# A minibinder against a LysR family substrate-binding protein

## The covered surface

The binder covered a stretch of strands, together with neighbouring helices and loops, on the LysR family transcriptional regulator substrate-binding protein of Enterobacter ludwigii. This surface offered backbone groups for hydrogen bonding, a largely hydrophobic helical face and scattered charges.

Target sequence: MRCEDELFLPLHTEPFLLALPGDHPLTAKTTVTEADLHGLCWIMCPELSSHQRLLPVYGATANSPAANAGTYSLALRLVTQGLGVAIVPESLAREHLQVVTRALPGHPLSRRTGVCYAVQSLSFPAVDQLIQHLMRITR

Starting binder, 69 residues: MERILKIIRKNYEELGILVVDEDGRRLDGRPVDRSIIRRPRLPGEEKEELAREVLEEVKAVEEEEAAEQ

In silico complex, binder last:
């Protein structure tokens, strides 16, 4: 039980990107089109919240993933092994140098990230000042 | 902001501040032990000092990024 006394401060928005192995044919293109996404070998993360938002991108292939991964980091490792392609947050893809990324076509998806803390932590003046500062820079 | 979140993430267990997505998961999608928030690992005086140091580091990164824009 952990939701009543916890606060979330959103601090950052980042896009989801198409992650490709370095030898994938789409790496020859700077801009990926919606047609390019048809029939790809998708590595999906069905337990992550992004999955429902990505179903329109996967289309009919949503029922036939090349693999399922429990985390974005695992999905990215599978991409580097050549098992398929994935849609992951930009910050995670950046940690994998062997992965080539491309913007998603159309209306790109994003996620919010930030900090979660207990209300009781604000009783520490320096913690309170840190949180207040973060709120100020994200206004 | 990504740099600021990395600073906070390095100190999250000591401060009791988790870096999460809007679903409350770690940024890679793994679940997080939320009891860390309620039972931070540092005593109060050390937590205050660390929080001050983190705030100064955040301010330094903020100023650096503003100058680059």
């Amino acid at each position: 039980m952990r939701c009543e006394d916890e606060l979330f401060l959103p601090l950052h928005t980042e896009p989801f990107l198409l992650a490709l192995p370095g030898d994938h044919p789409l790496t020859a293109k700077t801009t990926v089109t919606e047609a390019d996404l048809h029939g790809l070998c998708w590595i999906m993360c069905p337990e992550l919240s992004s999955h429902q938002r990505l179903l329109p991108v996967y289309g009919a292939t949503a029922n036939s993933p090349a693999a399922n991964a429990g985390t974005y980091s695992l999905a990215l490792r599978l991409v580097t092994q050549g098992l398929g392609v994935a849609i992951v947050p930009e910050s995670l893809a950046r940690e994998h140098l062997q992965v080539v990324t491309r913007a998603l076509p159309g209306h790109p998806l994003s996620r919010r990230t930030g900090v979660c803390y207990a209300v009781q932590s604000l009783s520490f003046p320096a913690v309170d000042q840190l949180i207040q500062h973060l709120m100020r820079i994200t206004r | 902001m990504e740099r600021i979140l990395k600073i906070i993430r390095k100190n999250y267990e000591e401060l009791g501040i988790l870096v999460v997505d809007e679903d409350g998961r770690r940024l890679d999608g793994r679940p997080v032990d939320r009891s860390i928030i309620r039972r931070p690992r540092l005593p109060g005086e050390e937590k205050e000092e660390l929080a001050r140091e983190v705030l100064e580091e955040v301010k330094a990164v903020e100023e650096e990024e503003a100058a680059e824009q």

The binder's short strand and adjoining loop paired with the target backbone at Arg112, Gly114 and Cys116. Its first helix lay against target Leu11, Val115 and Leu134, its second approached the acidic target residues Asp5 and Glu6, and its third followed the target from Phe124 to Ile137. All structures were computed, and the effect of each substitution was inferred from a model's assessment of the interface rather than measured. Each trial was compared with the best sequence so far, termed the working design.

## The flanking helices and central loops

In trial 1, p.Lys47Arg/p.Glu48Asn was predicted to boost binding. In the binder's third helix, Arg47 kept lysine's contacts with target Phe124 and Val127, while Asn48 preserved a hydrogen bond to the backbone of target Ala126 but lost contact with target Pro125. These similar contacts did not readily explain the gain. Both substitutions entered the working design.

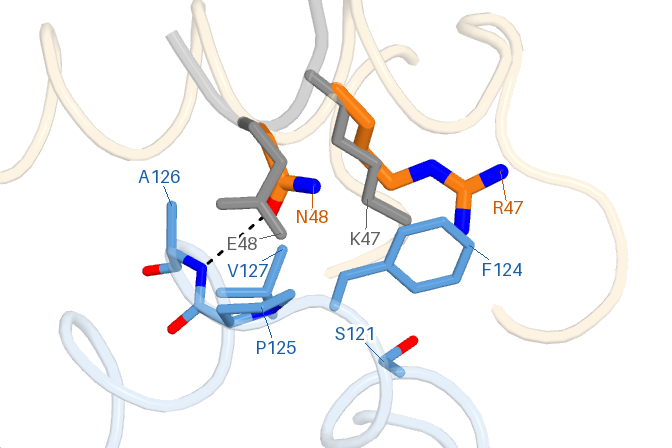
The p.Lys47Arg/p.Glu48Asn substitutions, with old side chains in gray, new ones in orange and target Ser121, Phe124, Pro125, Ala126 and Val127 in blue. The close-ups each come from a single predicted structure, whose polar contacts are dashed; only those that persist from model to model count as bonds in the text.

Trial 2, p.Ile8Asp/p.Gly29Pro, underperformed in silico. Ile8 in the binder's first helix had rested against target Val115 and Leu134, whereas aspartate found no stable partner. In the loop, binder Asp28, next to the new proline, lost its backbone hydrogen bond with target Tyr72. A charge facing a hydrophobic patch or a stiffened loop could each have been responsible.

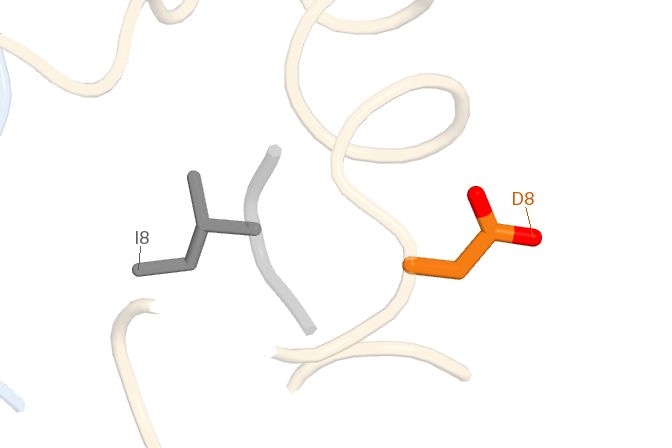
The p.Ile8Asp substitution, with the old binder laid onto the new pose and no target residue near enough to draw.

With p.Gly16Leu/p.Leu27Tyr in trial 3, predicted binding was reduced. Binder loop position 16 only grazed the target before and after. Binder Tyr27 kept the backbone hydrogen bond to target Arg111 but contacted target Leu92 instead of Thr113, so the larger ring may have fitted poorly where leucine had sat. Losing glycine's flexibility was another possible cost.

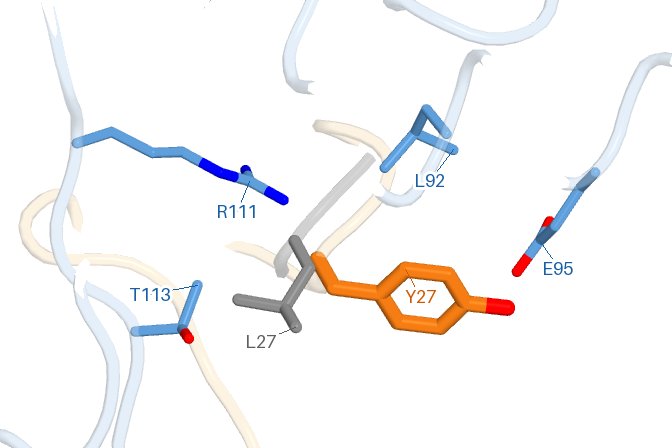
The p.Leu27Tyr substitution among target Leu92, Glu95, Arg111 and Thr113.

## The acidic patch

Trial 4 introduced p.Ile4Glu/p.Arg34Phe, and predicted binding was essentially unchanged. Position 4 in the binder's first helix remained marginal to the interface. In the second helix, Phe34 exchanged arginine's salt bridge with target Glu6 for contact with target Cys116, suggesting that the bridge was dispensable or its loss compensated.

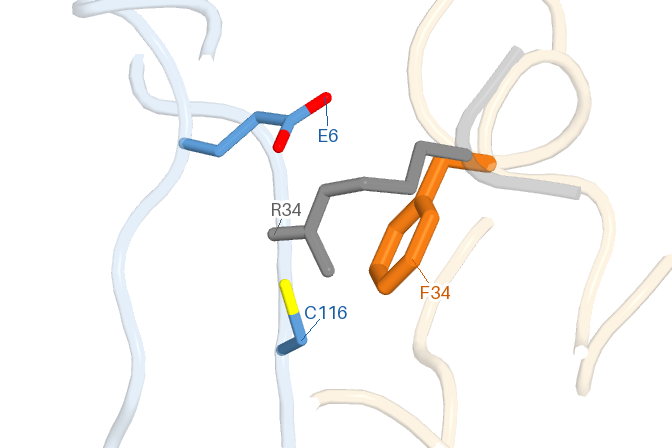
The p.Arg34Phe substitution beside target Glu6 and Cys116.

The p.Arg34Glu/p.Val58Ile pair of trial 5 was predicted to be harmless, though without benefit. Binder Glu34 now placed a negative charge near target Glu6, strengthening the inference that the original salt bridge mattered little. Ile58 in the binder's third helix, like valine, only brushed target Leu130 and His133.

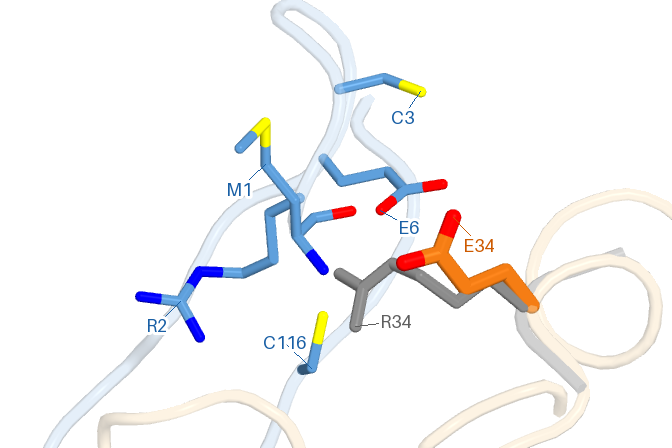
The p.Arg34Glu substitution with target Met1, Arg2, Cys3, Glu6 and Cys116.

In trial 6, p.Leu18Val/p.Arg38Leu left predicted affinity about the same. Val18 in the binder's strand retained the backbone hydrogen bond with target Cys116, an interaction that needs no particular side chain. Leu38 in the binder's second helix gave up arginine's salt bridges with target Glu4 and Glu6, which may have contributed little because water competes for exposed charges.

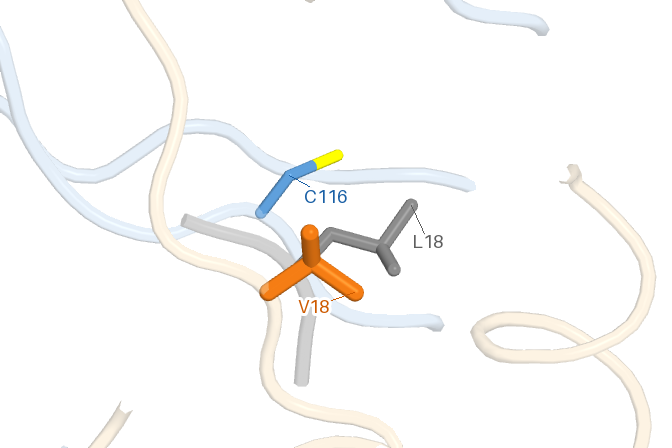
The p.Leu18Val substitution next to target Cys116.

## The strand pairing and its neighbours

Trial 7, p.Glu22Asp/p.Ala51Met, was expected to reduce affinity sharply. Binder Asp22 kept the loop's backbone bond with target Arg112 and formed a salt bridge to it, but lost contact with target Phe8. Binder Met51 reached beyond alanine's partners, target Ala126 and Val127, to Leu130, while binder Arg47, Val54 and Glu62 each lost a contact. The bulkier side chain may have displaced the third helix.

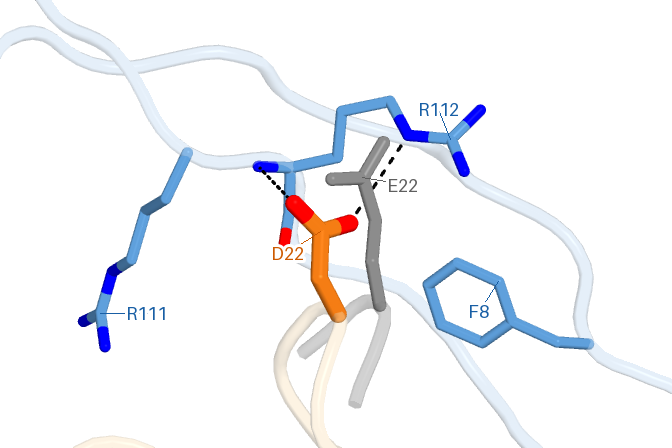
The p.Glu22Asp substitution with target Phe8, Arg111 and Arg112.

For p.Leu18Tyr/p.Glu22Asp in trial 8, predicted binding was unchanged. Binder Tyr18 maintained the backbone bond with target Cys116, and binder Asp22 made the same contacts as in trial 7. Tolerance of aspartate here pointed to methionine at position 51 as the likelier cause of the earlier loss.

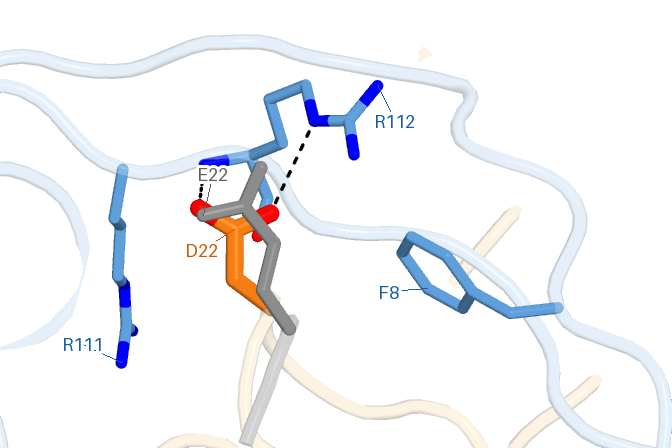
Target Phe8, Arg111 and Arg112 around the p.Glu22Asp substitution.

Trial 9, p.Ile17Val/p.Glu22Ser, roughly matched the working design in silico. The smaller Val17 in the binder's loop still reached target Val115. Binder Ser22 lost glutamate's packing against target Phe8 and Arg112 but kept the backbone bond, suggesting that a negative charge was not required there.

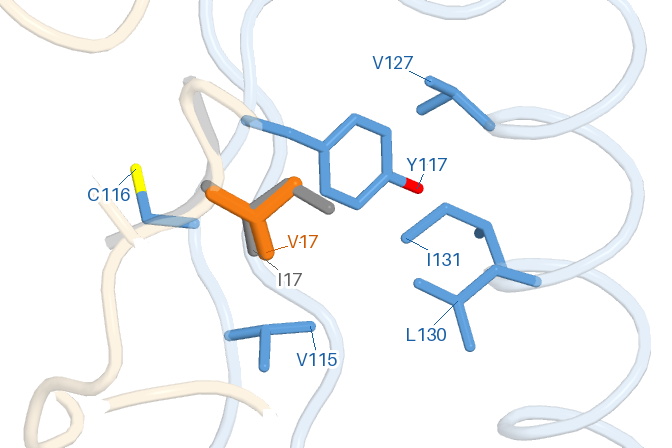
The p.Ile17Val substitution near target Val115, Cys116, Tyr117, Val127, Leu130 and Ile131.

In trial 10, p.Leu5Gly/p.Ile37Phe was predicted to be harmful. Glycine removed the contact between binder Leu5 and target Gly114 and, being a poor helix former, may have loosened the first helix. Binder Phe37 kept isoleucine's contacts with target Glu6, Cys116 and Tyr117 and added Ala118, although a penalty from its bulk could not be excluded.

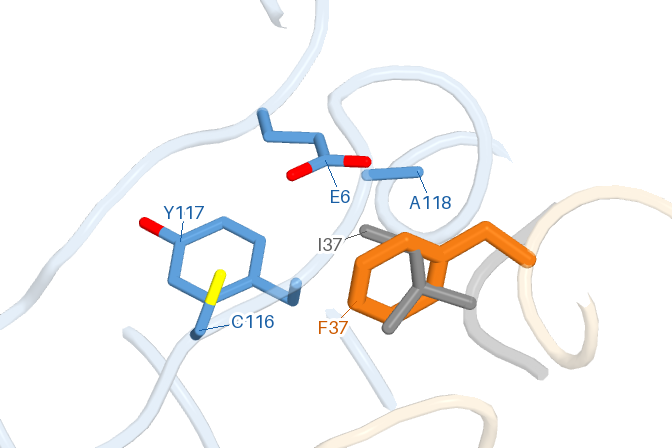
The p.Ile37Phe substitution against target Glu6, Cys116, Tyr117 and Ala118.

Trial 11 combined p.Leu18Lys/p.Glu22Arg and was predicted to diminish binding. Both positions retained their backbone bonds, but binder Arg22 brought a positive charge close to target Arg112. Repulsion was a plausible explanation, though the added lysine might also have contributed.

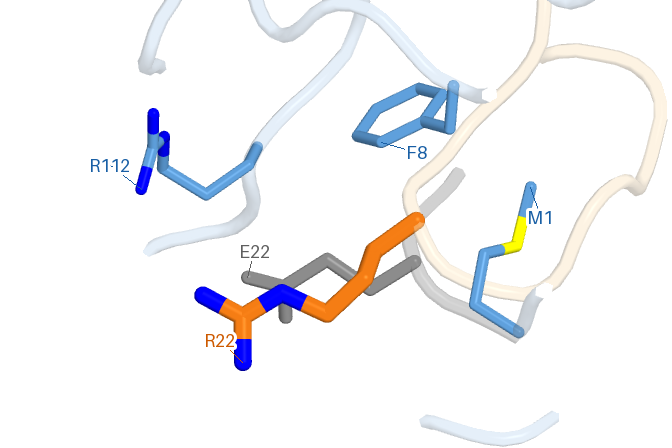
The p.Glu22Arg substitution with target Met1, Phe8 and Arg112.

The p.Leu18Val/p.Ile37Val pair in trial 12 was predicted to be neutral. Binder Val18 again preserved the strand pairing. In the second helix, binder Val37 stayed against target Glu6 and Tyr117 and traded target Cys116 for Ala118, so a smaller branched side chain appeared sufficient.

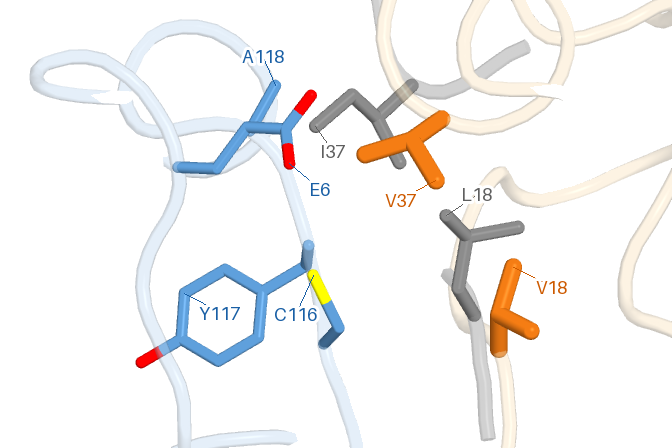
The p.Leu18Val/p.Ile37Val substitutions beside target Glu6, Cys116, Tyr117 and Ala118.

Trial 13, p.Asp21Leu/p.Arg47Glu, underperformed in silico. Leu21 in the binder's strand settled against target Arg111, which aspartate had only skimmed. Binder Glu47 left target Phe124 and Val127 and hydrogen bonded to the backbone of target Ala126, while binder Asn48 lost its own bond there. The backbone link between binder Asp28 and target Tyr72 also disappeared, so disruption in either region could have explained the result.

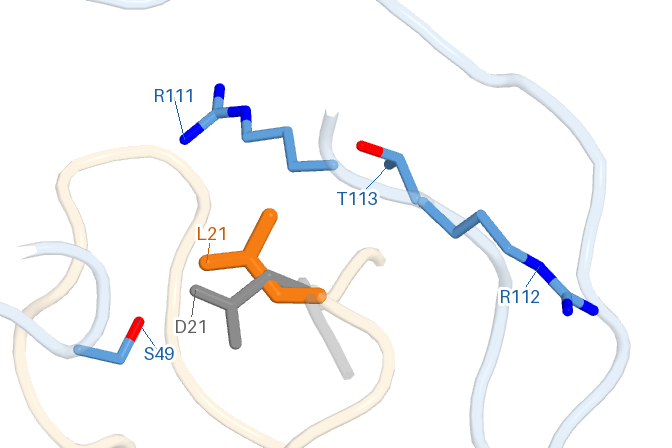
The p.Asp21Leu substitution among target Ser49, Arg111, Arg112 and Thr113.

With p.Glu22Arg/p.Arg34Glu in trial 14, predicted binding was reduced. Binder Arg22 kept its contact with target Phe8 and its backbone bond to target Arg112, but no longer nestled against that arginine. Binder Glu34 faced target Glu6, as had been tolerated in trial 5. Arginine at position 22, shared with trial 11, was therefore the stronger suspect.

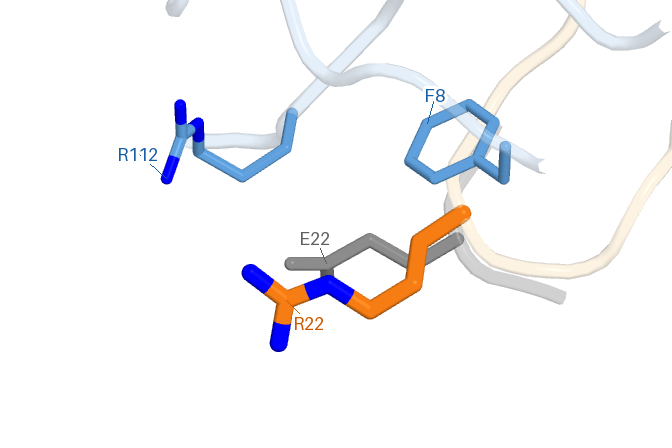
The p.Glu22Arg substitution next to target Phe8 and Arg112.

## From the strand to the second helix

In trial 15, p.Asp23Asn/p.Arg38Tyr was expected to enhance affinity. Binder Asn23 retained the loop's hydrogen bond to target Ser49 and added close packing against it. Binder Tyr38 replaced arginine's salt bridges with contacts to target Met1, Glu6 and Ala118, including a hydrogen bond to Glu6. Either uncharged side chain could have helped by combining packing with hydrogen bonding, and both were carried into the working design.

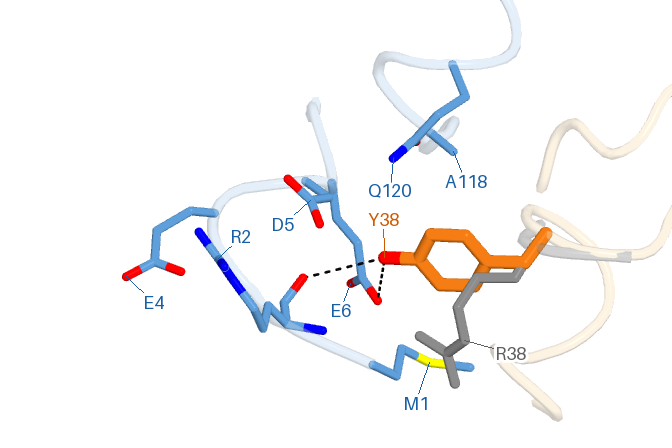
The p.Arg38Tyr substitution with target residues including Met1, Glu4, Glu6 and Ala118.

Trial 16, p.Val20Tyr/p.Arg30Leu, was predicted to diminish binding greatly. Tyr20 in the binder's strand kept the backbone bond with target Gly114, but contacted target Cys116 instead of Phe8. Binder Leu30, like arginine, lay against target Thr71. The ring may have been too large for valine's site, or the loop may have needed arginine, but the modest contact changes did not explain so large a loss.

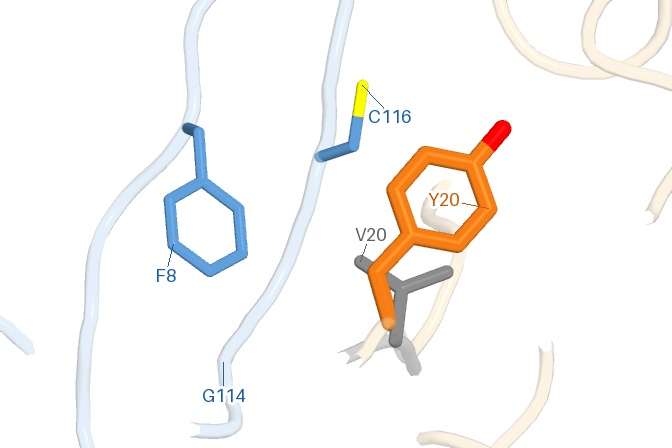
The p.Val20Tyr substitution near target Phe8, Gly114 and Cys116.

For p.Arg34Thr/p.Val58Ile in trial 17, predicted binding was about the same. Binder Thr34 gave up the salt bridge with target Glu6, again at no evident cost. Binder position 58 remained at the fringe of target Leu130, His133 and Leu134.

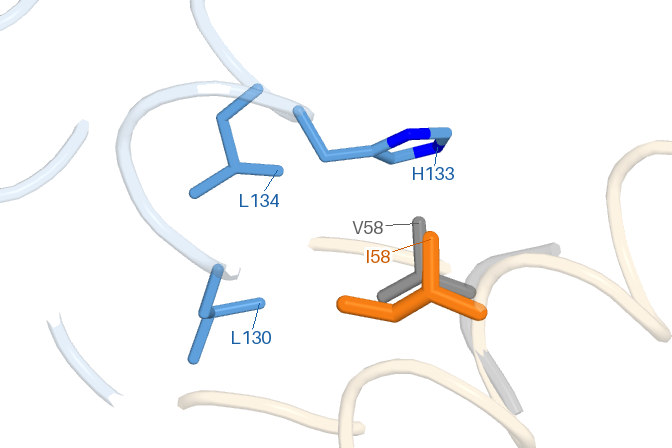
The p.Val58Ile substitution facing target Leu130, His133 and Leu134.

Trial 18, p.Leu18Ala/p.Tyr38Arg, performed much like the working design in silico. Even alanine sustained the backbone bond with target Cys116. Restoring binder Arg38 removed tyrosine's contacts and left only a glancing approach to target Glu6. This hinted that binder Asn23 mattered more in trial 15, although the accompanying alanine prevented a clean separation.

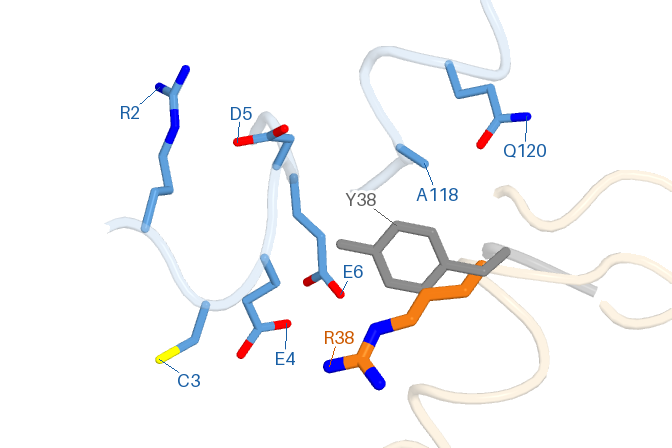
The p.Tyr38Arg substitution among target residues including Glu4, Asp5, Glu6 and Ala118.

## The interface as a whole

The best design was that of trial 15, which carried p.Asp23Asn/p.Arg38Tyr/p.Lys47Arg/p.Glu48Asn. It far outperformed the starting binder in silico, and its interface was predicted with confidence.

Final sequence: MERILKIIRKNYEELGILVVDENGRRLDGRPVDRSIIYRPRLPGEERNELAREVLEEVKAVEEEEAAEQ

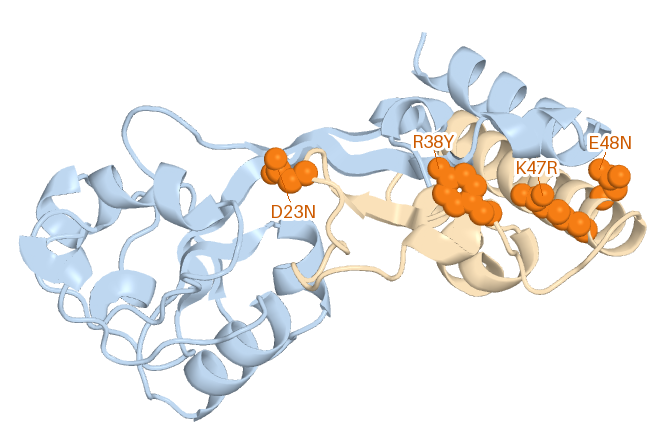
The final complex, with the target in pale blue, the binder in pale orange and side chains that differ from the start as orange spheres.

Because substitutions came in pairs, preferences at single positions remained inferences. The predictions favored a binder that paired its backbone with the target strand at binder positions 18, 20 and 22, supported by aliphatic side chains at Leu5, Ile8, Val20 and Leu27 and by isoleucine or valine at 17 and 37. Along the target's helical face, they favored binder Arg47 with Asn48 and a small residue at 51. Binder Asn23 and Tyr38 were favored together, although the tyrosine appeared replaceable. Positions 18 and 34 accepted varied side chains, and salt bridges to the acidic patch seemed optional.

The changes to avoid, according to the predictions, were above all bulky side chains at binder positions 20 and 51, which accompanied the largest losses. Arginine at 22, acidic residues at 8 or 47, glycine at 5, tyrosine at 27 and replacement of Gly16, Asp21, Gly29 or Arg30 also occurred only in designs with reduced predicted binding.